# Minibinder variants against the S4 domain of *Bacillus subtilis* protein P2

The target is the S4 RNA-binding domain of ribosome-associated protein quality control protein P2 from *Bacillus subtilis*.

Target sequence: LRLDAVCASMSRQSRQKSQTLVKNGLVKVNWKVVEDPSYIVAEGDMLSIRGFGRCSLTKIEGKTKKDKWRV

Starting binder sequence: SSPKDFLLNAIDDEVPAVLKKLSAKQQADITRVLNALARKVMAQDTSGNKKTGRKILKLFQKHVKKIEALPGGSHFRKPFAKVERKFKRFIASL

Computed backbone of the complex, before any changes:
């Protein structure tokens, strides 16, 4: 799952706006700035977006569905 | 600013620079404890009162001890002392 997609979900912004947030250094993954919108987020990563908040990513396990992230 | 946001923002301001000094394994182990702390703090009441602040302070102090005991964790002593001082002042103002 790409960082820009998770940020879009967290911030309720477009994918394009979220790429801009990432590229501008406003996003941290596990307490470090990540400026690569294509960074692959793992289960349990702690994300923050300056001005929008924090969340921990959790997979939603379903027997019939592909994995889903909870923010 | 709520006690939750105040503490987590203060940690966020200090931690990235210290992590850069550490090996990948040290960063991973310390990050695991930091993430556990953040989850517990985020689960706390959103109330902006001294009681909630003190609960959050105890959570911070407990996890700081764990981090400082890990390889590379001593690099956080001064940064975390600074965070603790700021947070205690914030609690006093509530």
């Amino acid at each position: 799952l790409r960082l820009d997609a998770v940020c879009a979900s967290m911030s309720r912004q477009s994918r394009q706006k979220s790429q801009t947030l990432v590229k501008n250094g406003l996003v941290k993954v596990n307490w470090k700035v990540v400026e690569d919108p294509s960074y692959i987020v793992a289960e349990g990563d702690m994300l923050s977006i300056r001005g929008f908040g924090r969340c921990s990513l959790t997979k939603i396990e379903g027997k019939t569905k592909k994995d889903k992230w909870r923010v | 600013s709520s006690p939750k946001d105040f503490l987590l923002n203060a940690i966020d301001d200090e931690v990235p620079a210290v992590l850069k000094k550490l090996s990948a394994k040290q960063q991973a182990d310390i990050t695991r404890v930091l993430n556990a702390l953040a989850r517990k703090v985020m689960a706390q009441d959103t109330s902006g009162n001294k009681k909630t602040g003190r609960k959050i302070l105890k959570l911070f102090q407990k996890h700081v001890k764990k981090i400082e005991a890990l390889p590379g964790g001593s690099h956080f002593r001064k940064p975390f002392a600074k965070v603790e001082r700021k947070f205690k002042r914030f609690i006093a103002s509530l």

All structures and effects on binding described here are computed predictions, not measurements.

## 1. Aspartate 12 to glutamate

Binder Asp12, in helix 1, forms salt bridges with target Lys28 and Arg54 and lies against Trp31. With glutamate, the prediction is about level, so the starting design stays. Glu12 keeps these contacts and adds a hydrogen bond to target Ser48, suggesting that either length of acidic side chain suits this basic patch.

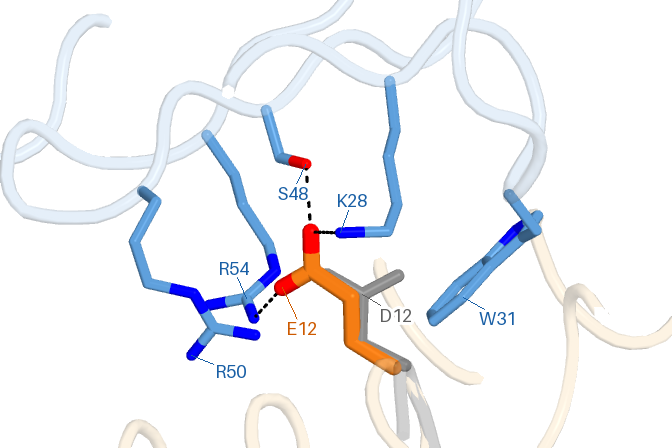
Aspartate 12 (gray) to glutamate (orange), with target Lys28, Trp31, Ser48, Arg50 and Arg54 in blue. These views use one predicted model apiece and draw its polar contacts as dashes; the text counts only contacts that most of the models share.

## 2. Aspartate 12 to tryptophan

The same aspartate, partner of target Lys28 and Arg54, becomes a large aromatic residue. This mutant comes out far behind the start in the prediction. No reliable bound arrangement emerges, possibly because the charge is lost, the ring is too bulky, or both.

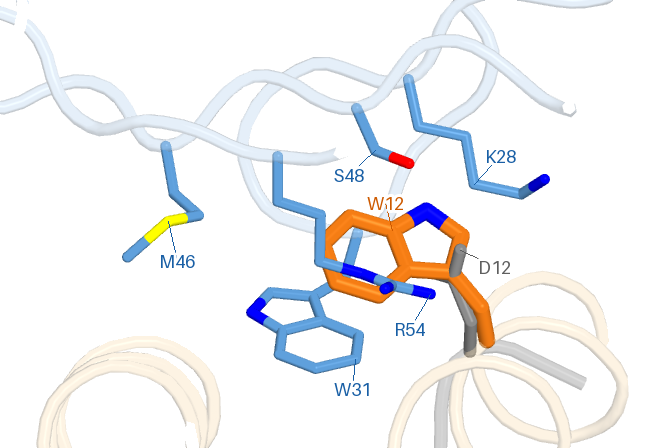
Aspartate 12 to tryptophan, with target Lys28, Trp31 and Arg54.

## 3. Serine 23 to asparagine

Binder Ser23 sits in a loop, without lasting contact with the target. The substitution leaves the prediction essentially unchanged and is not kept. Asn23 also stays clear of the target, which probably explains the tie.

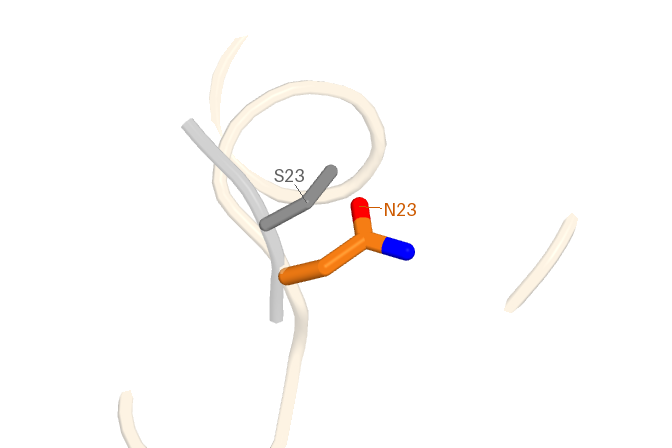
Serine 23 to asparagine, with no target residue nearby.

## 4. Valine 15 to tyrosine

In binder helix 1, Val15 rests against target Trp31. Tyrosine comes out behind the start in the prediction. It still touches Trp31, but binder Asp12 and Pro16 no longer nestle against target Lys28. The larger ring may nudge the helix out of place.

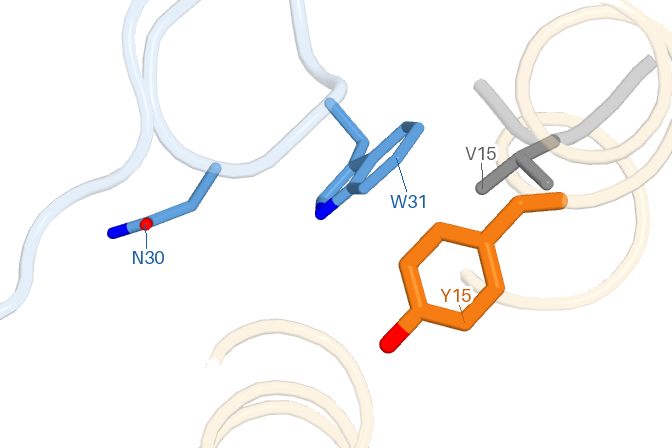
Valine 15 to tyrosine, beside target Asn30 and Trp31.

## 5. Isoleucine 11 to tyrosine and aspartate 12 to asparagine

Binder Ile11 touches target Trp31, while its neighbor Asp12 pairs with target Lys28 and Arg54. The prediction puts the double mutant far behind the start, with no dependable model of the complex. Loss of the negative charge would fit both this result and mutant 2, although Tyr11 could also be responsible.

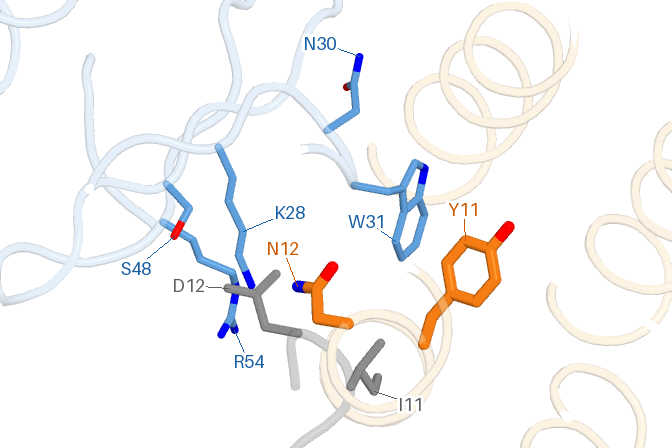
Isoleucine 11 to tyrosine and aspartate 12 to asparagine, with target Lys28, Trp31 and Arg54.

## 6. Threonine 52 to valine

Thr52, in binder helix 3, has no regular partner on the target. Valine comes out about even in the prediction and is not carried forward. It likewise makes no stable contact, so replacing a hydroxyl with a methyl here seems to matter little.

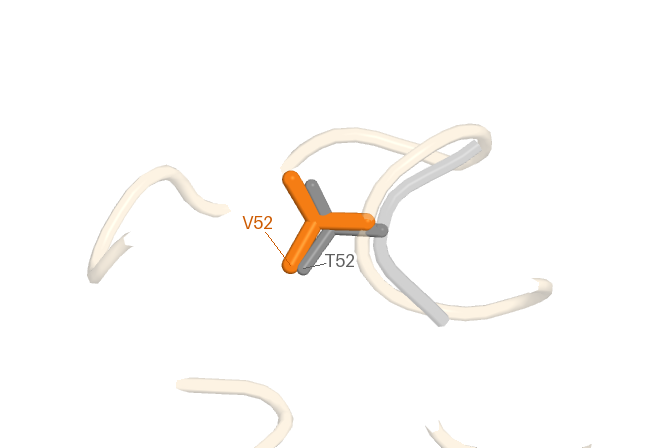
Threonine 52 to valine, with no target residue in range.

## 7. Arginine 39 to serine

From binder helix 2, Arg39 hydrogen-bonds to target Ser56 and the backbone of Gly44. In the prediction, serine falls behind the start. Ser39 has only a backbone hydrogen bond with target Arg70, and binder Leu8 and Asn9 lose hold of target Arg54. Serine is probably too short to reach the strand residues that arginine does.

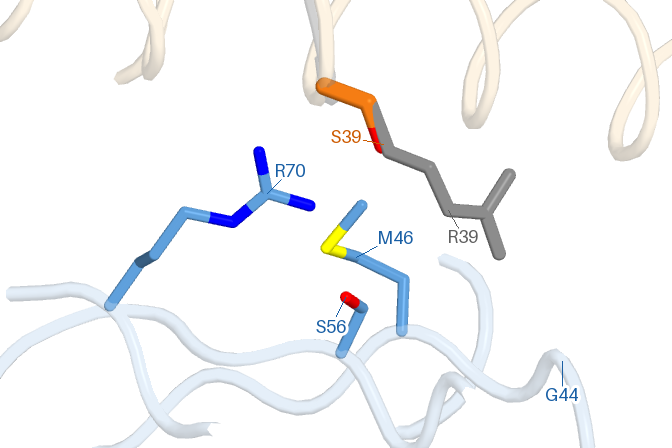
Arginine 39 to serine, with target Gly44, Met46, Ser56 and Arg70.

## 8. Valine 41 to alanine

Binder Val41 belongs to helix 2 but does not consistently touch the target. The predicted result is a near tie, and the start remains the best design so far. Ala41 finds no partner either, so the interface apparently does not depend on this side chain.

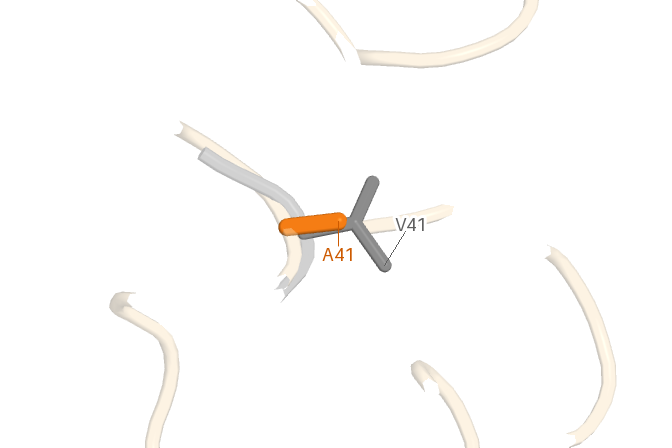
Valine 41 to alanine, with no target residue close by.

## 9. Isoleucine 11 to methionine

Ile11 lies against target Trp31 from binder helix 1. Methionine comes out ahead in the prediction, and this mutant becomes the best design so far. Met11 keeps the Trp31 contact, and binder Pro16 now joins it. Binder Asp12 gains a hydrogen bond to target Ser48 but loses its bridge to Lys28, while binder Leu8 and Asn9 lose hydrogen bonds to target Arg54. A chain without isoleucine's branch near the backbone may settle better against the ring, and generally suits a helix.

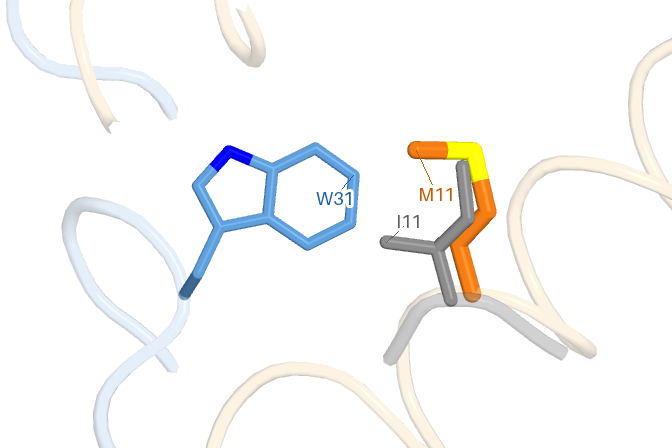
Isoleucine 11 to methionine, beside target Trp31.

## 10. Lysine 4 to valine

In the Met11 design, binder Lys4 sits early in helix 1 without a lasting target contact. Valine lands behind that design in the prediction. Val4 touches target Arg70, and polar contacts lost in mutant 9 return, while binder Asn35 parts from target Met46. These mixed changes do not clearly explain the setback.

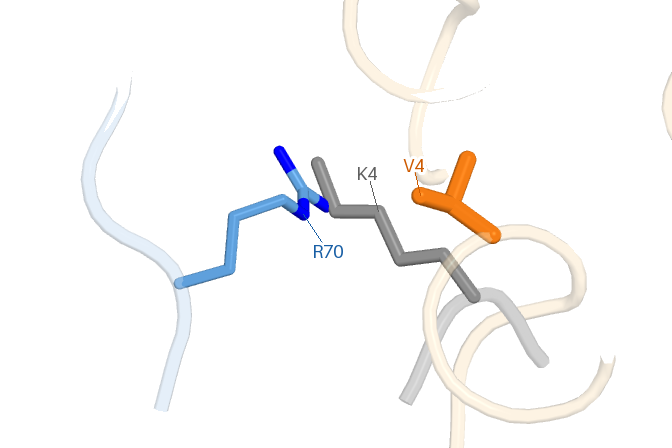
Lysine 4 to valine, beside target Arg70.

## 11. Lysine 4 to valine and arginine 77 to alanine

Neither binder Lys4 nor Arg77, in helix 4, steadily engages the target. Together the substitutions come out slightly behind the Met11 design in the prediction. Val4 now meets target Trp69, and binder Asn35 again leaves target Met46. Ala77 may soften the cost of Val4, but it has no target contact to show how.

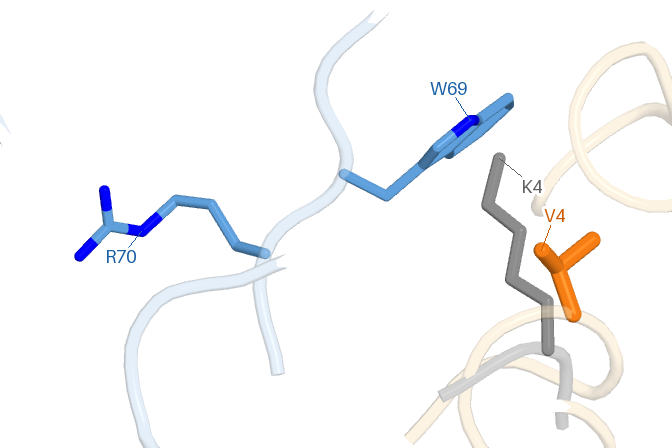
Lysine 4 to valine, with target Trp69 and Arg70.

## 12. Lysine 4 to tyrosine and aspartate 5 to tryptophan

Binder Lys4 and Asp5 both lack stable target partners. The aromatic pair trails the best design so far in the prediction. Yet Tyr4 hydrogen-bonds to target Trp69, and Trp5 spreads across target Gly53, Arg54, Trp69, Arg70 and Val71. Meanwhile, binder Pro16 loses target Trp31 and binder Asn35 loses target Met46, so the added contacts may come at the expense of the central fit.

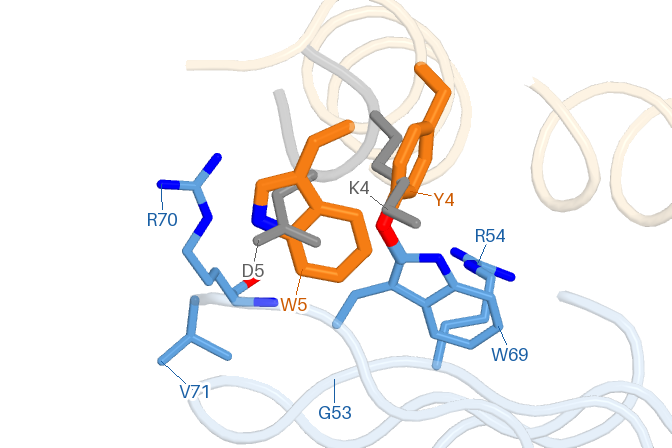
Lysine 4 to tyrosine and aspartate 5 to tryptophan, with target Gly53, Arg54, Trp69, Arg70 and Val71.

## 13. Methionine 11 to leucine

Binder Met11 leans on target Trp31. Leucine comes out roughly level in the prediction, so methionine stays. Leu11 touches the same ring, consistent with a preference for aliphatic side chains that do not branch next to the backbone.

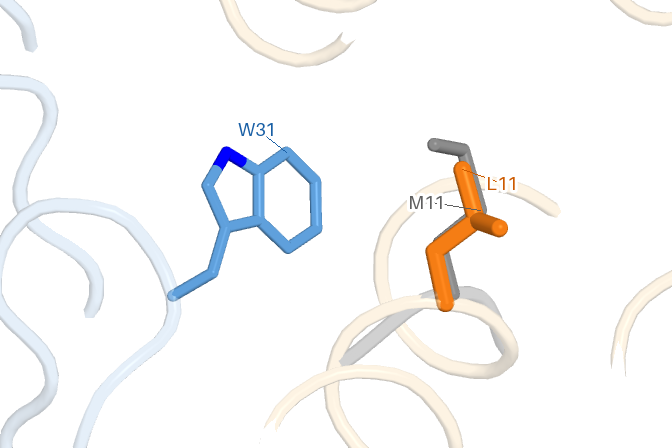
Methionine 11 to leucine, beside target Trp31.

## 14. Asparagine 35 to leucine and methionine 42 to tyrosine

In helix 2, binder Asn35 hydrogen-bonds to target Asn30 and Trp31 and touches Met46, while binder Met42 contacts target Met46, Arg54, Cys55 and Arg70. The prediction places this mutant far behind the best design so far. Leu35 retains only the Met46 contact, and Tyr42 lies against target Lys68 and Trp69 instead. Either the lost hydrogen bonds or the vacated methionine site could account for the drop.

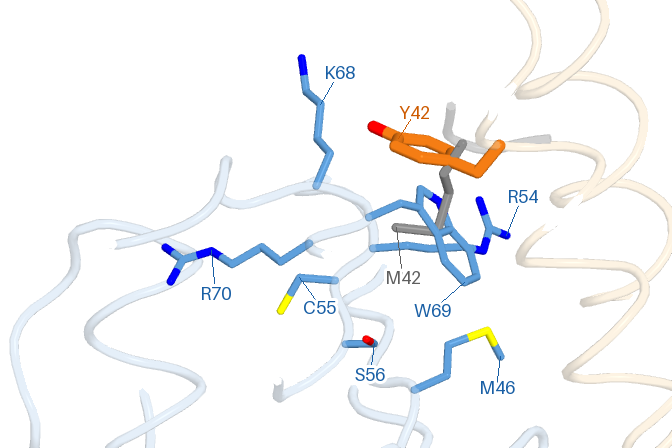
Methionine 42 to tyrosine, with target Met46, Arg54, Cys55, Lys68 and Trp69.

## 15. Threonine 31 to isoleucine and valine 64 to alanine

Binder Thr31, in helix 2, touches target Asn30, whereas Val64 in binder helix 3 has no persistent target contact. The pair comes out slightly ahead in the prediction, and both substitutions join Met11 in the best design so far. Ile31 still meets Asn30, and Ala64 stays off the interface. A larger nonpolar surface at 31 or alanine's preference for helices might help, but their effects cannot be separated.

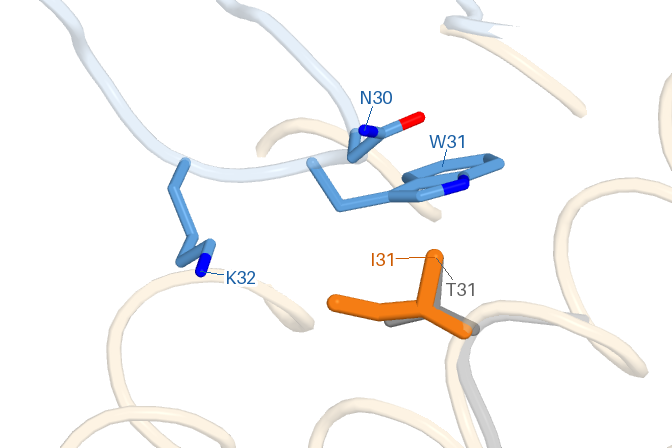
Threonine 31 to isoleucine, with target Asn30, Trp31 and Lys32.

## 16. Alanine 43 to proline

Binder Ala43 lies in the loop after helix 2, with no sustained target contact. Proline edges slightly ahead of the best design so far in the prediction and is kept. Pro43 gains no partner itself, but binder Arg39 recovers its hydrogen bond to target Ser56. A stiffer loop may steady the end of the helix.

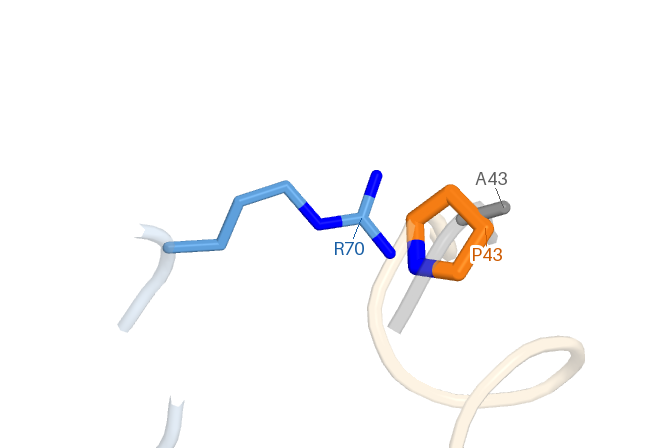
Alanine 43 to proline, near target Arg70.

## The best design overall

Mutant 16 comes out far ahead of the start in the prediction. It carries isoleucine 11 to methionine, threonine 31 to isoleucine, alanine 43 to proline and valine 64 to alanine, and its interface is modelled with confidence.

Final binder sequence: SSPKDFLLNAMDDEVPAVLKKLSAKQQADIIRVLNALARKVMPQDTSGNKKTGRKILKLFQKHAKKIEALPGGSHFRKPFAKVERKFKRFIASL

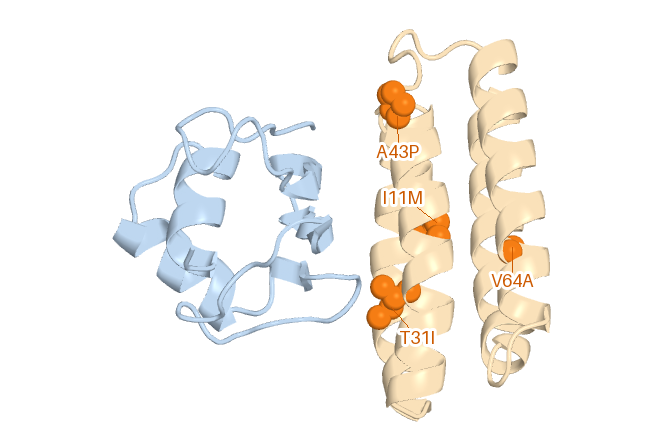
The final complex, with the target pale blue, the binder pale orange and the substituted side chains as orange spheres.

## What this target wants from a binder

The predictions favor a nonpolar cradle for the target's loop residue Trp31, formed by binder positions 11, 15, 19 and 34. Methionine or leucine suits position 11, and valine does better than tyrosine at 15. Beside the cradle, they favor aspartate or glutamate at binder position 12, facing target Lys28 and Arg54.

On binder helix 2, the favored design has a long, polar Arg39 reaching target Gly44 and Ser56. It also keeps Asn35 hydrogen-bonded to target Asn30 and Trp31, and a flexible Met42 against target Met46, Arg54 and Cys55, although these binder positions are tested only together. Binder Pro43 and the pairing of Ile31 with Ala64 bring small predicted gains.

The predictions disfavor mutants that remove the acid at binder position 12, shorten 39 to serine, put tyrosine at 15, or combine Leu35 with Tyr42. They also disfavor valine at 4 and the aromatic pair at 4 and 5, even though both create new contacts with the target.